Target, a C40 family peptidase from Treponema: MTADIDDLIGIPYKDHGRDHNGMDCYGLAIEAAARFGYKLNDVVYENHNAELADVYAPTLNVHRIEKPREGALLEMTADNGNLHIGICINNKEFIHETRNGSRINRIGVLPVRNIYGIDIRL

Starting minibinder: GGLVEITAKELKKALSKVLKEKGLEAKIVAKGKYHAVIVRRKGKPEIAILMGVPKKAKSEKEKEKILKDAVKKLKKSVKKMEKLLKQ

Folding the sequences together gives this model.
């Protein structure tokens, strides 16, 4: 049985949005992770510095892994240098929120910084 | 050099009024060029506030600006946290 994520495609961007009328990258990631059975903790942040990611990982209840897999948290660099996140839907693709709405892309279209397994199961 | 240090103790002191007023606690962890600040509600840490603050400033005047900006960012982040908790 595959997770149903079709309704998570095309959601418009909304800063701090947490519903299908609009989401930001964390809001989309929390919902997508839940579809795969993982509880990603919500946070409030002000411009994540990737240098601090390892310090923040325990607060998010995530651990570093070497390879992407279904339900993994993907940490990337956006075009502006800011931290960007998404959820792997398999070992080759991920879903994320963008300024042009949520979508599925192939892993690697943005530089990947870290890949995490999410510790808490729903 | 000519750089002015911003210590974790000074940073925590600057944030202390907001932390006390809102029932929050902060953990500050040094990493690279930054203090990583993790703020949670006491006893209810379901949503954390994450912010980075530089370890060094170019002058005492810049240091005071960085500390004031950190307080402003914390206040803004607390409002965001409160909004998310209501959803």
């Amino acid at each position: 049985m595959t997770a149903d994520i079709d309704d998570l495609i095309g959601i418009p961007y909304k800063d701090h949005g947490r519903d299908h009328n609009g989401m930001d990258c964390y809001g989309l990631a929390i919902e997508a992770a839940a579809r795969f059975g993982y509880k990603l903790n919500d946070v409030v942040y002000e411009n994540h510095n990737a240098e601090l990611a390892d310090v923040y990982a325990p607060t998010l209840n995530v651990h570093r892994i070497e390879k992407p897999r279904e339900g993994a948290l993907l940490e990337m660099t956006a075009d502006n240098g800011n931290l960007h996140i998404g959820i792997c839907i398999n070992n080759k693709e991920f879903i994320h929120e963008t300024r042009n709405g949520s979508r599925i892309n192939r892993i690697g279209v943005l530089p990947v910084r870290n890949i995490y397994g999410i510790d808490i199961r729903l | 050099g000519g750089l002015v240090e911003i210590t974790a103790k000074e940073l925590k002191k600057a944030l202390s009024k907001v932390l006390k007023e809102k029932g929050l606690e902060a953990k500050i962890v040094a990493k690279g060029k930054y203090h990583a600040v993790i703020v949670r509600r006491k006893g209810k840490p379901e949503i954390a506030i994450l912010m980075g603050v530089p370890k060094k400033a170019k002058s005492e005047k810049e240091k005071e600006k960085i500390l004031k900006d950190a307080v402003k960012k914390l206040k803004k982040s607390v409002k965001k946290m409160e909004k998310l908790l209501k959803q």

All structures and outcomes here are computed predictions, and none has been tested by experiment.

## Design 1

Does the binder mutation p.Lys80Ile compromise predicted binding?

Prediction: No, it strengthens it, and this design becomes the incumbent, the best so far and the basis for further mutations. In the binder's second helix, Lys80 hydrogen-bonds to target His16 and forms a salt bridge with target Glu46. Isoleucine gives up both but still rests against target His16 and Val44, suggesting that nonpolar packing matters more here than charge pairing.

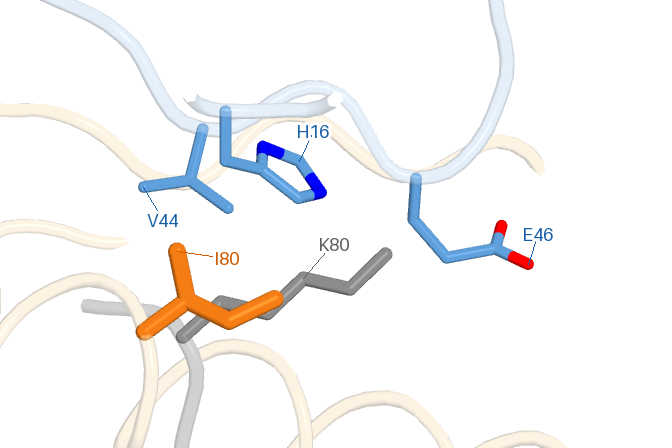
p.Lys80Ile, with the old side chain in gray, the new in orange, and target His16, Val44 and Glu46 in blue. Only one of the repeated predictions is pictured each time, with dashes for its possible hydrogen bonds; a bond that most other predictions lack is treated as absent in the text.

## Design 2

Is the p.Ala36Gly variant an improvement over the incumbent?

Prediction: No, it is on par, and the incumbent stays. Ala36, in the binder's second strand, touches target Val55, whereas glycine only grazes target Leu52 and Val55. Binder Ile38 picks up a contact with Val55, which may offset the missing methyl group.

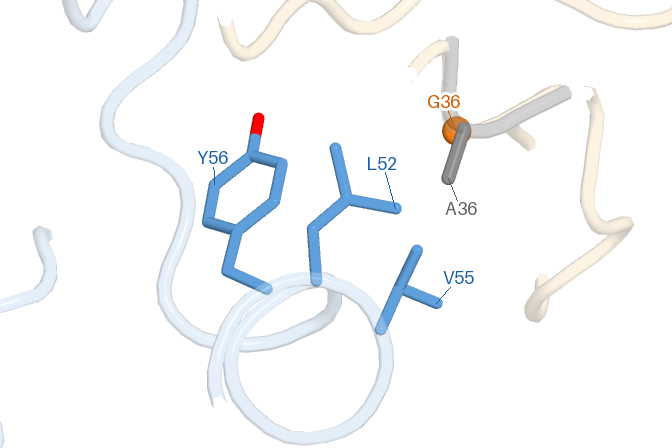
p.Ala36Gly with target Leu52, Val55 and Tyr56.

## Design 3

Is p.Lys76Arg bad news for modelled binding?

Prediction: It is neither good nor bad, and the mutation is set aside. Lys76, in the binder's second helix, has no stable partner on the target. Arginine reaches target Glu46 to form a salt bridge, but surface ion pairs often barely repay the cost of displacing water, which may be the case here.

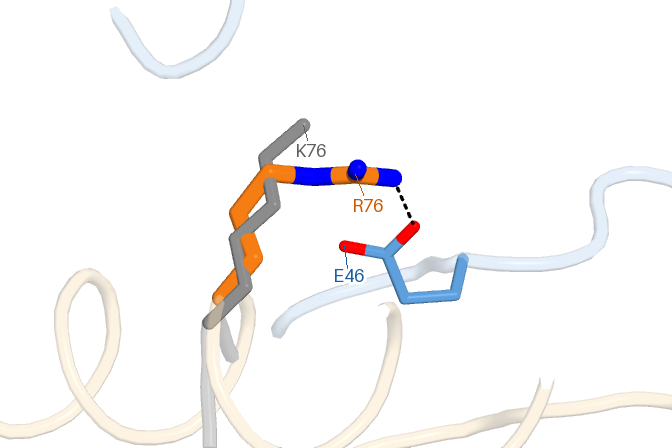
p.Lys76Arg with target Glu46.

## Design 4

Does p.Ala36Gly/p.Gln87Arg strengthen predicted binding?

Prediction: No, it stays about the same, and neither mutation is kept. Binder Gly36 again loosens its contact with target Val55 as binder Ile38 gains one. At the binder's C-terminus, Arg87 only brushes target Arg18, as glutamine does. The hydrogen bond from the backbone of binder Met51 to target Tyr56 disappears at no evident net cost.

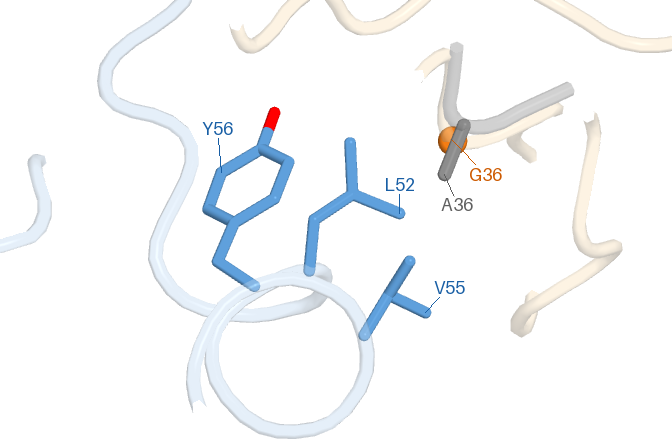
p.Ala36Gly with target Leu52, Val55 and Tyr56.

## Design 5

Is p.Leu84Lys expected to compromise binding?

Prediction: Yes, binding is compromised, and the incumbent stands. Leu84, late in the binder's second helix, lies against target Arg18. Lysine instead contacts target Val44 and forms a salt bridge with target Asp42, but brings its positive charge near Arg18. That repulsion, along with the lost contact between binder Ile47 and target Asp42, may outweigh the gains.

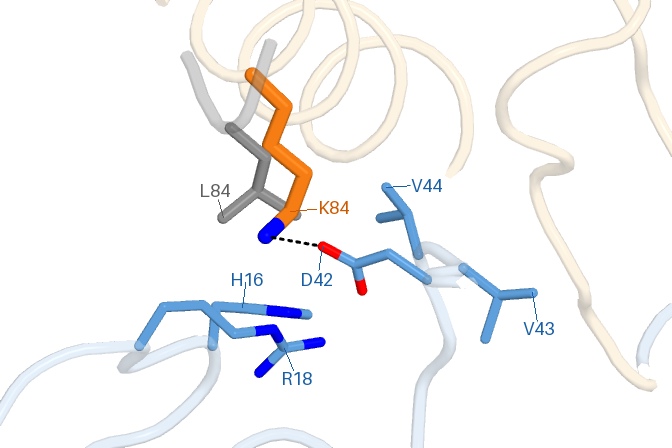
p.Leu84Lys with target His16, Arg18, Asp42, Val43 and Val44.

## Design 6

Does the p.Ile80Tyr variant improve on the incumbent?

Prediction: No, it is a step backward, so the binder keeps Ile80. Tyrosine meets the same target residues, His16 and Val44, and the contacts do not explain the decline. One possibility is that a large, flat ring fits this patch less well than a compact aliphatic side chain.

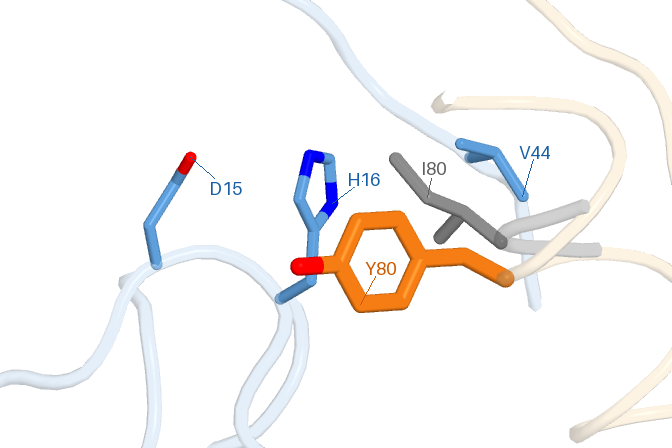
p.Ile80Tyr with target Asp15, His16 and Val44.

## Design 7

Would p.Ala36Gly/p.Val78Thr/p.Leu84Arg be bad news for predicted binding?

Prediction: No, it is good news, and all three mutations enter the incumbent. Binder Arg84 keeps leucine's packing against target Arg18, adds a salt bridge to target Asp42, and hydrogen-bonds to the backbones of target His16 and Val43. Lysine at this position lacks those hydrogen bonds, so they may be what offsets the like charge of Arg18.

Binder position 78, in the same helix, has no lasting target contact before or after, and p.Ala36Gly is neutral alone. Arg84 is thus a plausible contributor, though this design does not isolate it.

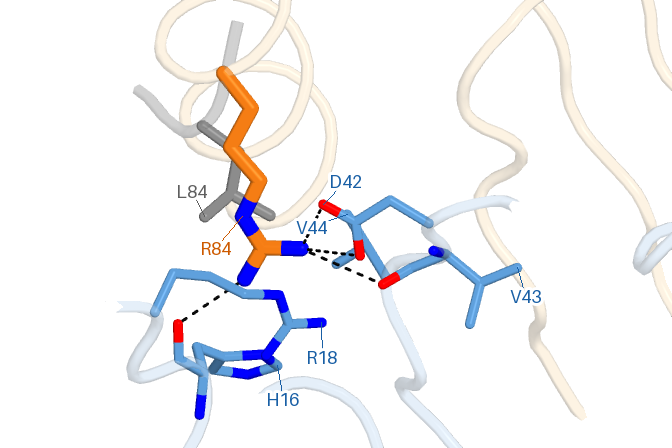
p.Leu84Arg with target His16, Arg18, Asp42, Val43 and Val44.

## Design 8

Does p.Gly36Trp/p.Met81Ala strengthen modelled binding?

Prediction: No, binding gets far weaker, and both mutations are dropped. Unlike glycine, binder Trp36 presses against target Asn47, Leu52 and Val55. Meanwhile binder Lys31 loses its packing on the last two, and binder Lys33 loses its backbone hydrogen bond to target Glu51, so the indole may be crowding out its neighbors. Binder position 81 hardly reaches target Val44 either way, but shortening it could disturb how the second helix sits.

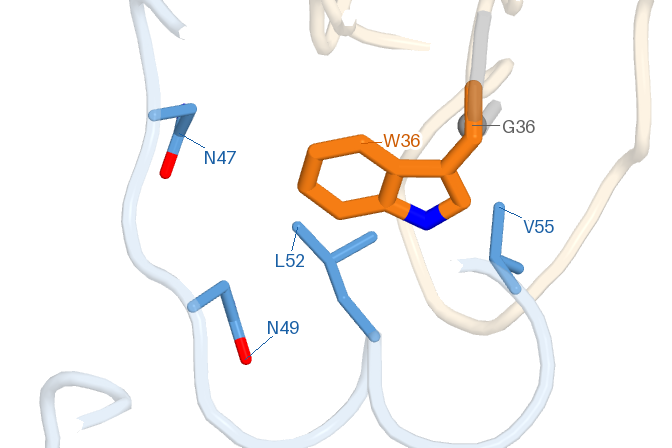
p.Gly36Trp with target Asn47, Asn49, Leu52 and Val55.

## Design 9

Does p.Leu50Pro compromise computed binding?

Prediction: Yes, severely, and the incumbent is unchanged. Leu50, in the binder's third strand, makes backbone-to-backbone hydrogen bonds with target Val44 and Glu46. Proline preserves the packing against target Val43, Tyr45 and Tyr56 but loses both bonds. It has no amide hydrogen to donate and restricts the backbone, so broken strand pairing is the likely cause.

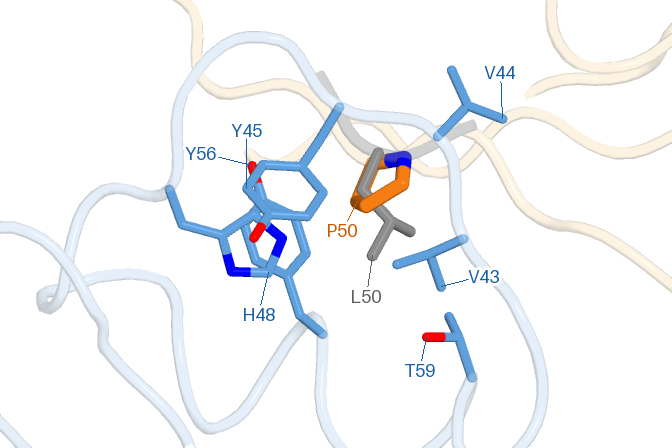
p.Leu50Pro with target Val43, Val44, Tyr45, His48, Tyr56 and Thr59.

## Design 10

Is the p.Lys12Glu variant an improvement over the incumbent?

Prediction: No, it is level, and is not carried forward. Position 12, in the binder's first helix, makes no sustained target contact with either charge. Elsewhere, binder Arg40 and Pro45 gain hydrogen bonds to target Thr59 and Asn41, respectively, and binder Ile47 leaves target Val43, with no net benefit.

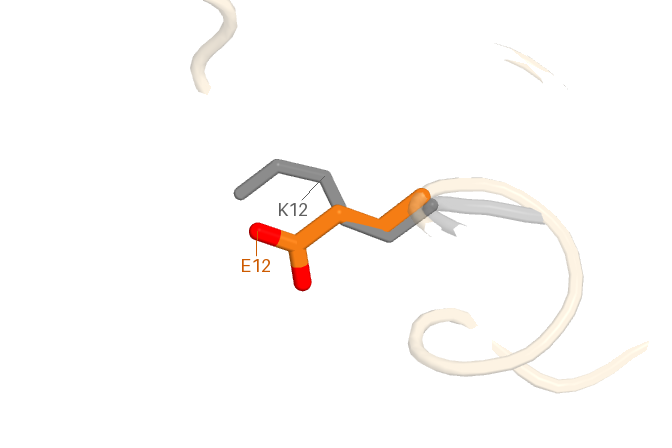
p.Lys12Glu, with no target residue near enough to draw.

## Design 11

Is p.Leu50Trp/p.Lys76Arg bad news for predicted binding?

Prediction: No, it is good news, and this becomes the incumbent. Binder Trp50 keeps leucine's contacts with target Val43, Tyr45 and Tyr56, extends to Tyr26, His48 and Leu60, and hydrogen-bonds to Thr59. Its backbone still pairs with target Val44, though no longer with target Glu46. The indole appears to fill a largely aromatic and aliphatic pocket more completely.

Binder position 76 trades a glancing contact with target His16 for a salt bridge to target Glu46, a bridge that brings no gain alone in design 3.

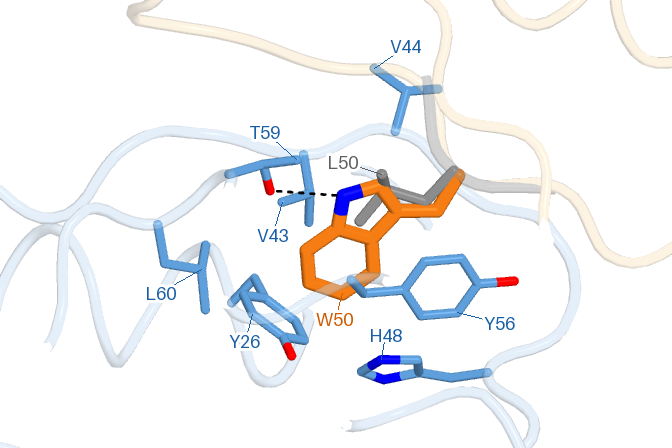
p.Leu50Trp with target Tyr26, Val43, Val44, His48, Tyr56, Thr59 and Leu60.

## Design 12

Is p.Arg40His/p.Glu46Asp/p.Trp50Leu expected to strengthen binding?

Prediction: No, binding weakens sharply, and the incumbent holds. In the binder's second strand, His40 loses arginine's packing and hydrogen bond with target Thr59. In the following binder loop, Asp46 loses glutamate's backbone pairing with target Asp42. Binder Leu50 regains the backbone bond to target Glu46 but gives up target Tyr26, His48, Thr59 and Leu60. Any of these losses could contribute.

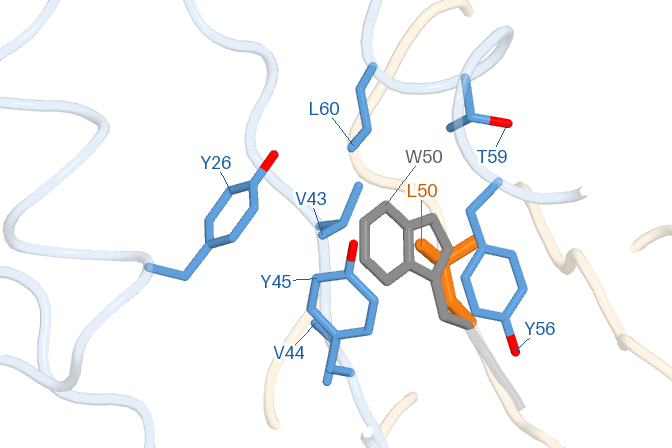
p.Trp50Leu with target Tyr26, Val43, Val44, Tyr45, Tyr56, Thr59 and Leu60.

## Design 13

Does p.Arg40Tyr/p.Ile49Gln compromise modelled binding?

Prediction: Yes, badly, so neither mutation is adopted. Binder Tyr40 fails to replace arginine's hold on target Thr59, and binder Pro45 loses its backbone bond to target Asn41. Position 49, in the binder's third strand, only skims target Val44 as either residue, but replacing a strand-favoring isoleucine with polar glutamine may unsettle the strand. The two effects cannot be separated.

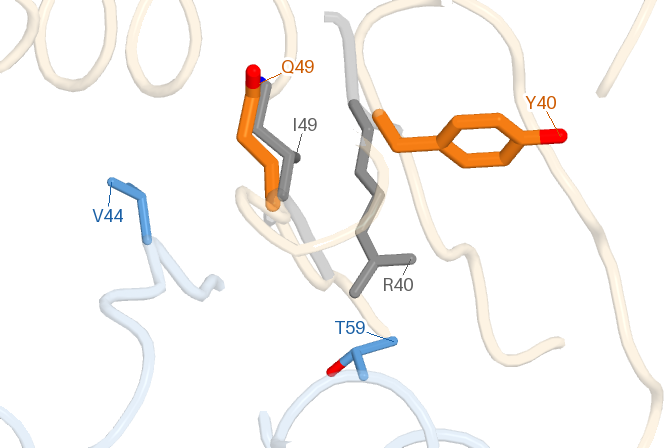
p.Arg40Tyr/p.Ile49Gln with target Val44 and Thr59.

## Design 14

Does the p.Tyr34Leu/p.Ile47Glu variant improve on the incumbent?

Prediction: No, it is a large step backward and is discarded. In the binder's second strand, Leu34 retains tyrosine's contacts with target Asn49 and Leu52 but not Glu51. In the third strand, Ile47 lies against target Asp42 and Val44, whereas glutamate scarcely reaches Asp42. Lost packing and a carboxylate near an acidic target residue may both hurt.

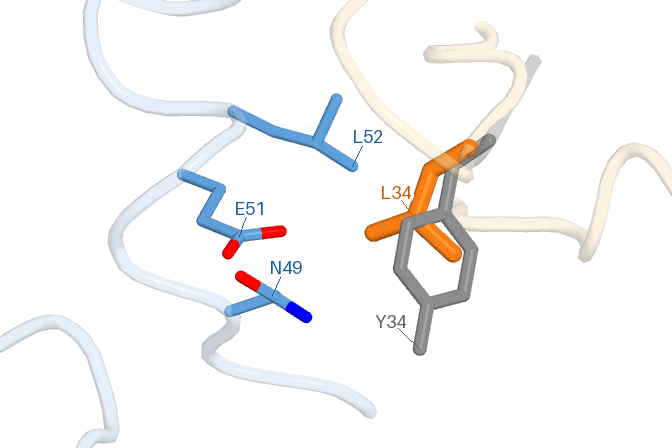
p.Tyr34Leu with target Asn49, Glu51 and Leu52.

## Design 15

Would p.Ile80Ser be bad news for computed binding?

Prediction: Yes, very bad news, and binder Ile80 stays. Serine still touches target Val44 but replaces packing against target His16 with a hydrogen bond, while binder Ile47 slips off Val44. Since lysine and tyrosine also trail isoleucine, this site seems to prefer a medium-sized nonpolar side chain.

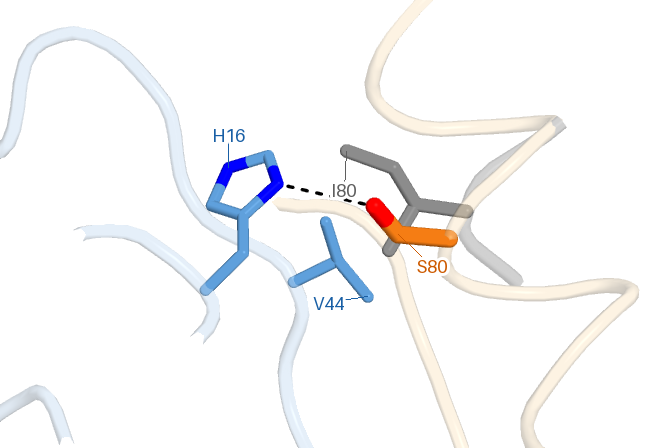
p.Ile80Ser with target His16 and Val44.

## Design 16

Does p.Ile49Phe/p.Arg84Gly strengthen predicted binding?

Prediction: No, it gets much weaker, and the incumbent remains. Binder Phe49 turns a marginal contact into packing against target Val44 and Glu46. Binder Gly84, however, forfeits arginine's salt bridge to target Asp42, its hydrogen bonds to His16 and Val43, and its contact with Arg18. Glycine also tends to destabilize helices. These losses could explain the result, but Phe49 may share the blame, and binder Arg40 also loses target Thr59.

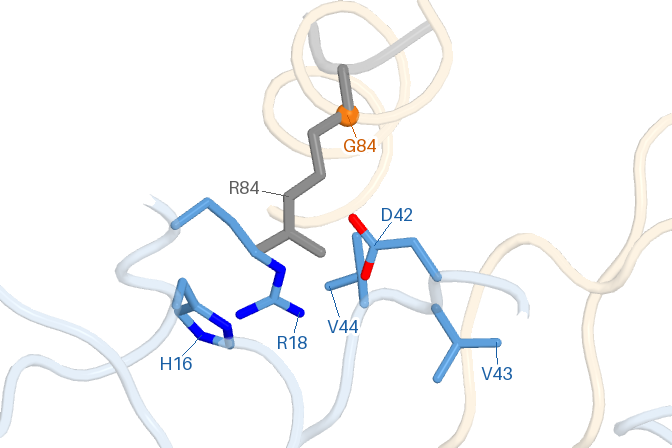
p.Arg84Gly with target His16, Arg18, Asp42, Val43 and Val44.

## Design 17

Is p.Arg76Lys expected to compromise binding?

Prediction: No, binding is intact but no better, so the incumbent keeps Arg76. Lysine also forms the salt bridge with target Glu46. Because this reversal leaves binder Trp50 in place at no clear cost, it points to tryptophan as the source of the gain in design 11.

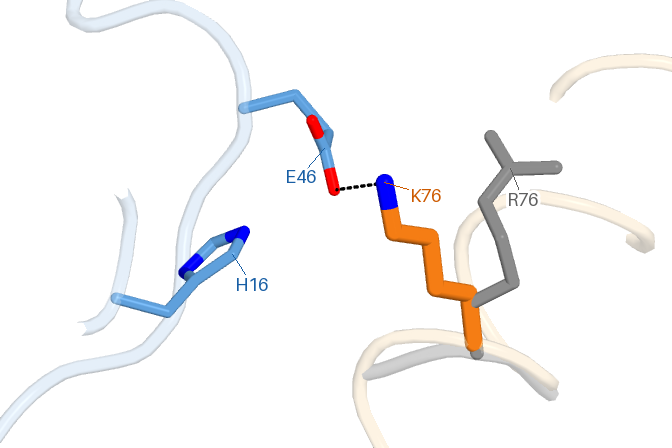
p.Arg76Lys with target His16 and Glu46.

## Design 18

Is the p.Glu46Asp/p.Ile49Leu variant an improvement over the incumbent?

Prediction: No, it is a major step backward and is not kept. Binder Asp46 again loses the backbone pairing with target Asp42, and the hydrogen bonds from binder Arg40 and Pro45 to target Thr59 and Asn41 go too. Binder Leu49, like isoleucine, hardly meets target Val44. Both mutations look conservative, yet either could alter backbone preferences around the start of the third strand.

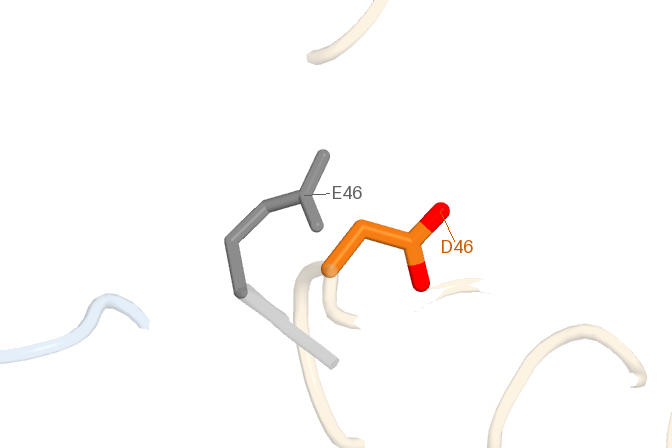
p.Glu46Asp, with the old binder overlaid on the new pose and no target residue near enough to draw.

## What the predictions favor

The best overall is design 11, predicted to bind far better than the starting minibinder and modelled with a confident interface. It carries p.Ala36Gly/p.Leu50Trp/p.Lys76Arg/p.Val78Thr/p.Lys80Ile/p.Leu84Arg.

Final sequence: GGLVEITAKELKKALSKVLKEKGLEAKIVAKGKYHGVIVRRKGKPEIAIWMGVPKKAKSEKEKEKILKDAVKKLKRSTKIMEKRLKQ

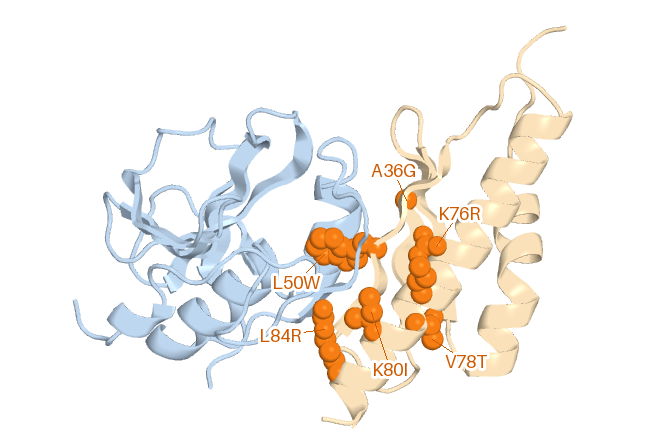
The final complex, with the target in pale blue, the binder in pale orange, and side chains that differ from the start as orange spheres.

The predictions favor a binder that pairs its backbone, through Glu46, Ala48 and Trp50, with the target strand from Asp42 to Val44. Three binder side chains stand out around this pairing. Position 50 does best with tryptophan, filling the pocket lined by target Tyr26, Tyr45, Tyr56 and Leu60. Position 80 prefers compact, nonpolar isoleucine against target His16 and Val44. Position 84 appears to suit arginine, which engages both target Asp42 and the nearby backbone.

Evidence from combined mutations also supports keeping binder Tyr34, Arg40, Glu46, Ile47 and Ile49, and a small residue at 36. Lysine and arginine serve about equally at binder position 76.

The predictions argue against proline in the binder's pairing strand, polar or bulky residues at 80, and lysine at 84. Less certainly, they disfavor glycine at 84, aspartate at 46 and an acidic residue at 47. A new salt bridge or hydrogen bond is no guarantee of a predicted gain, especially when it costs nonpolar packing.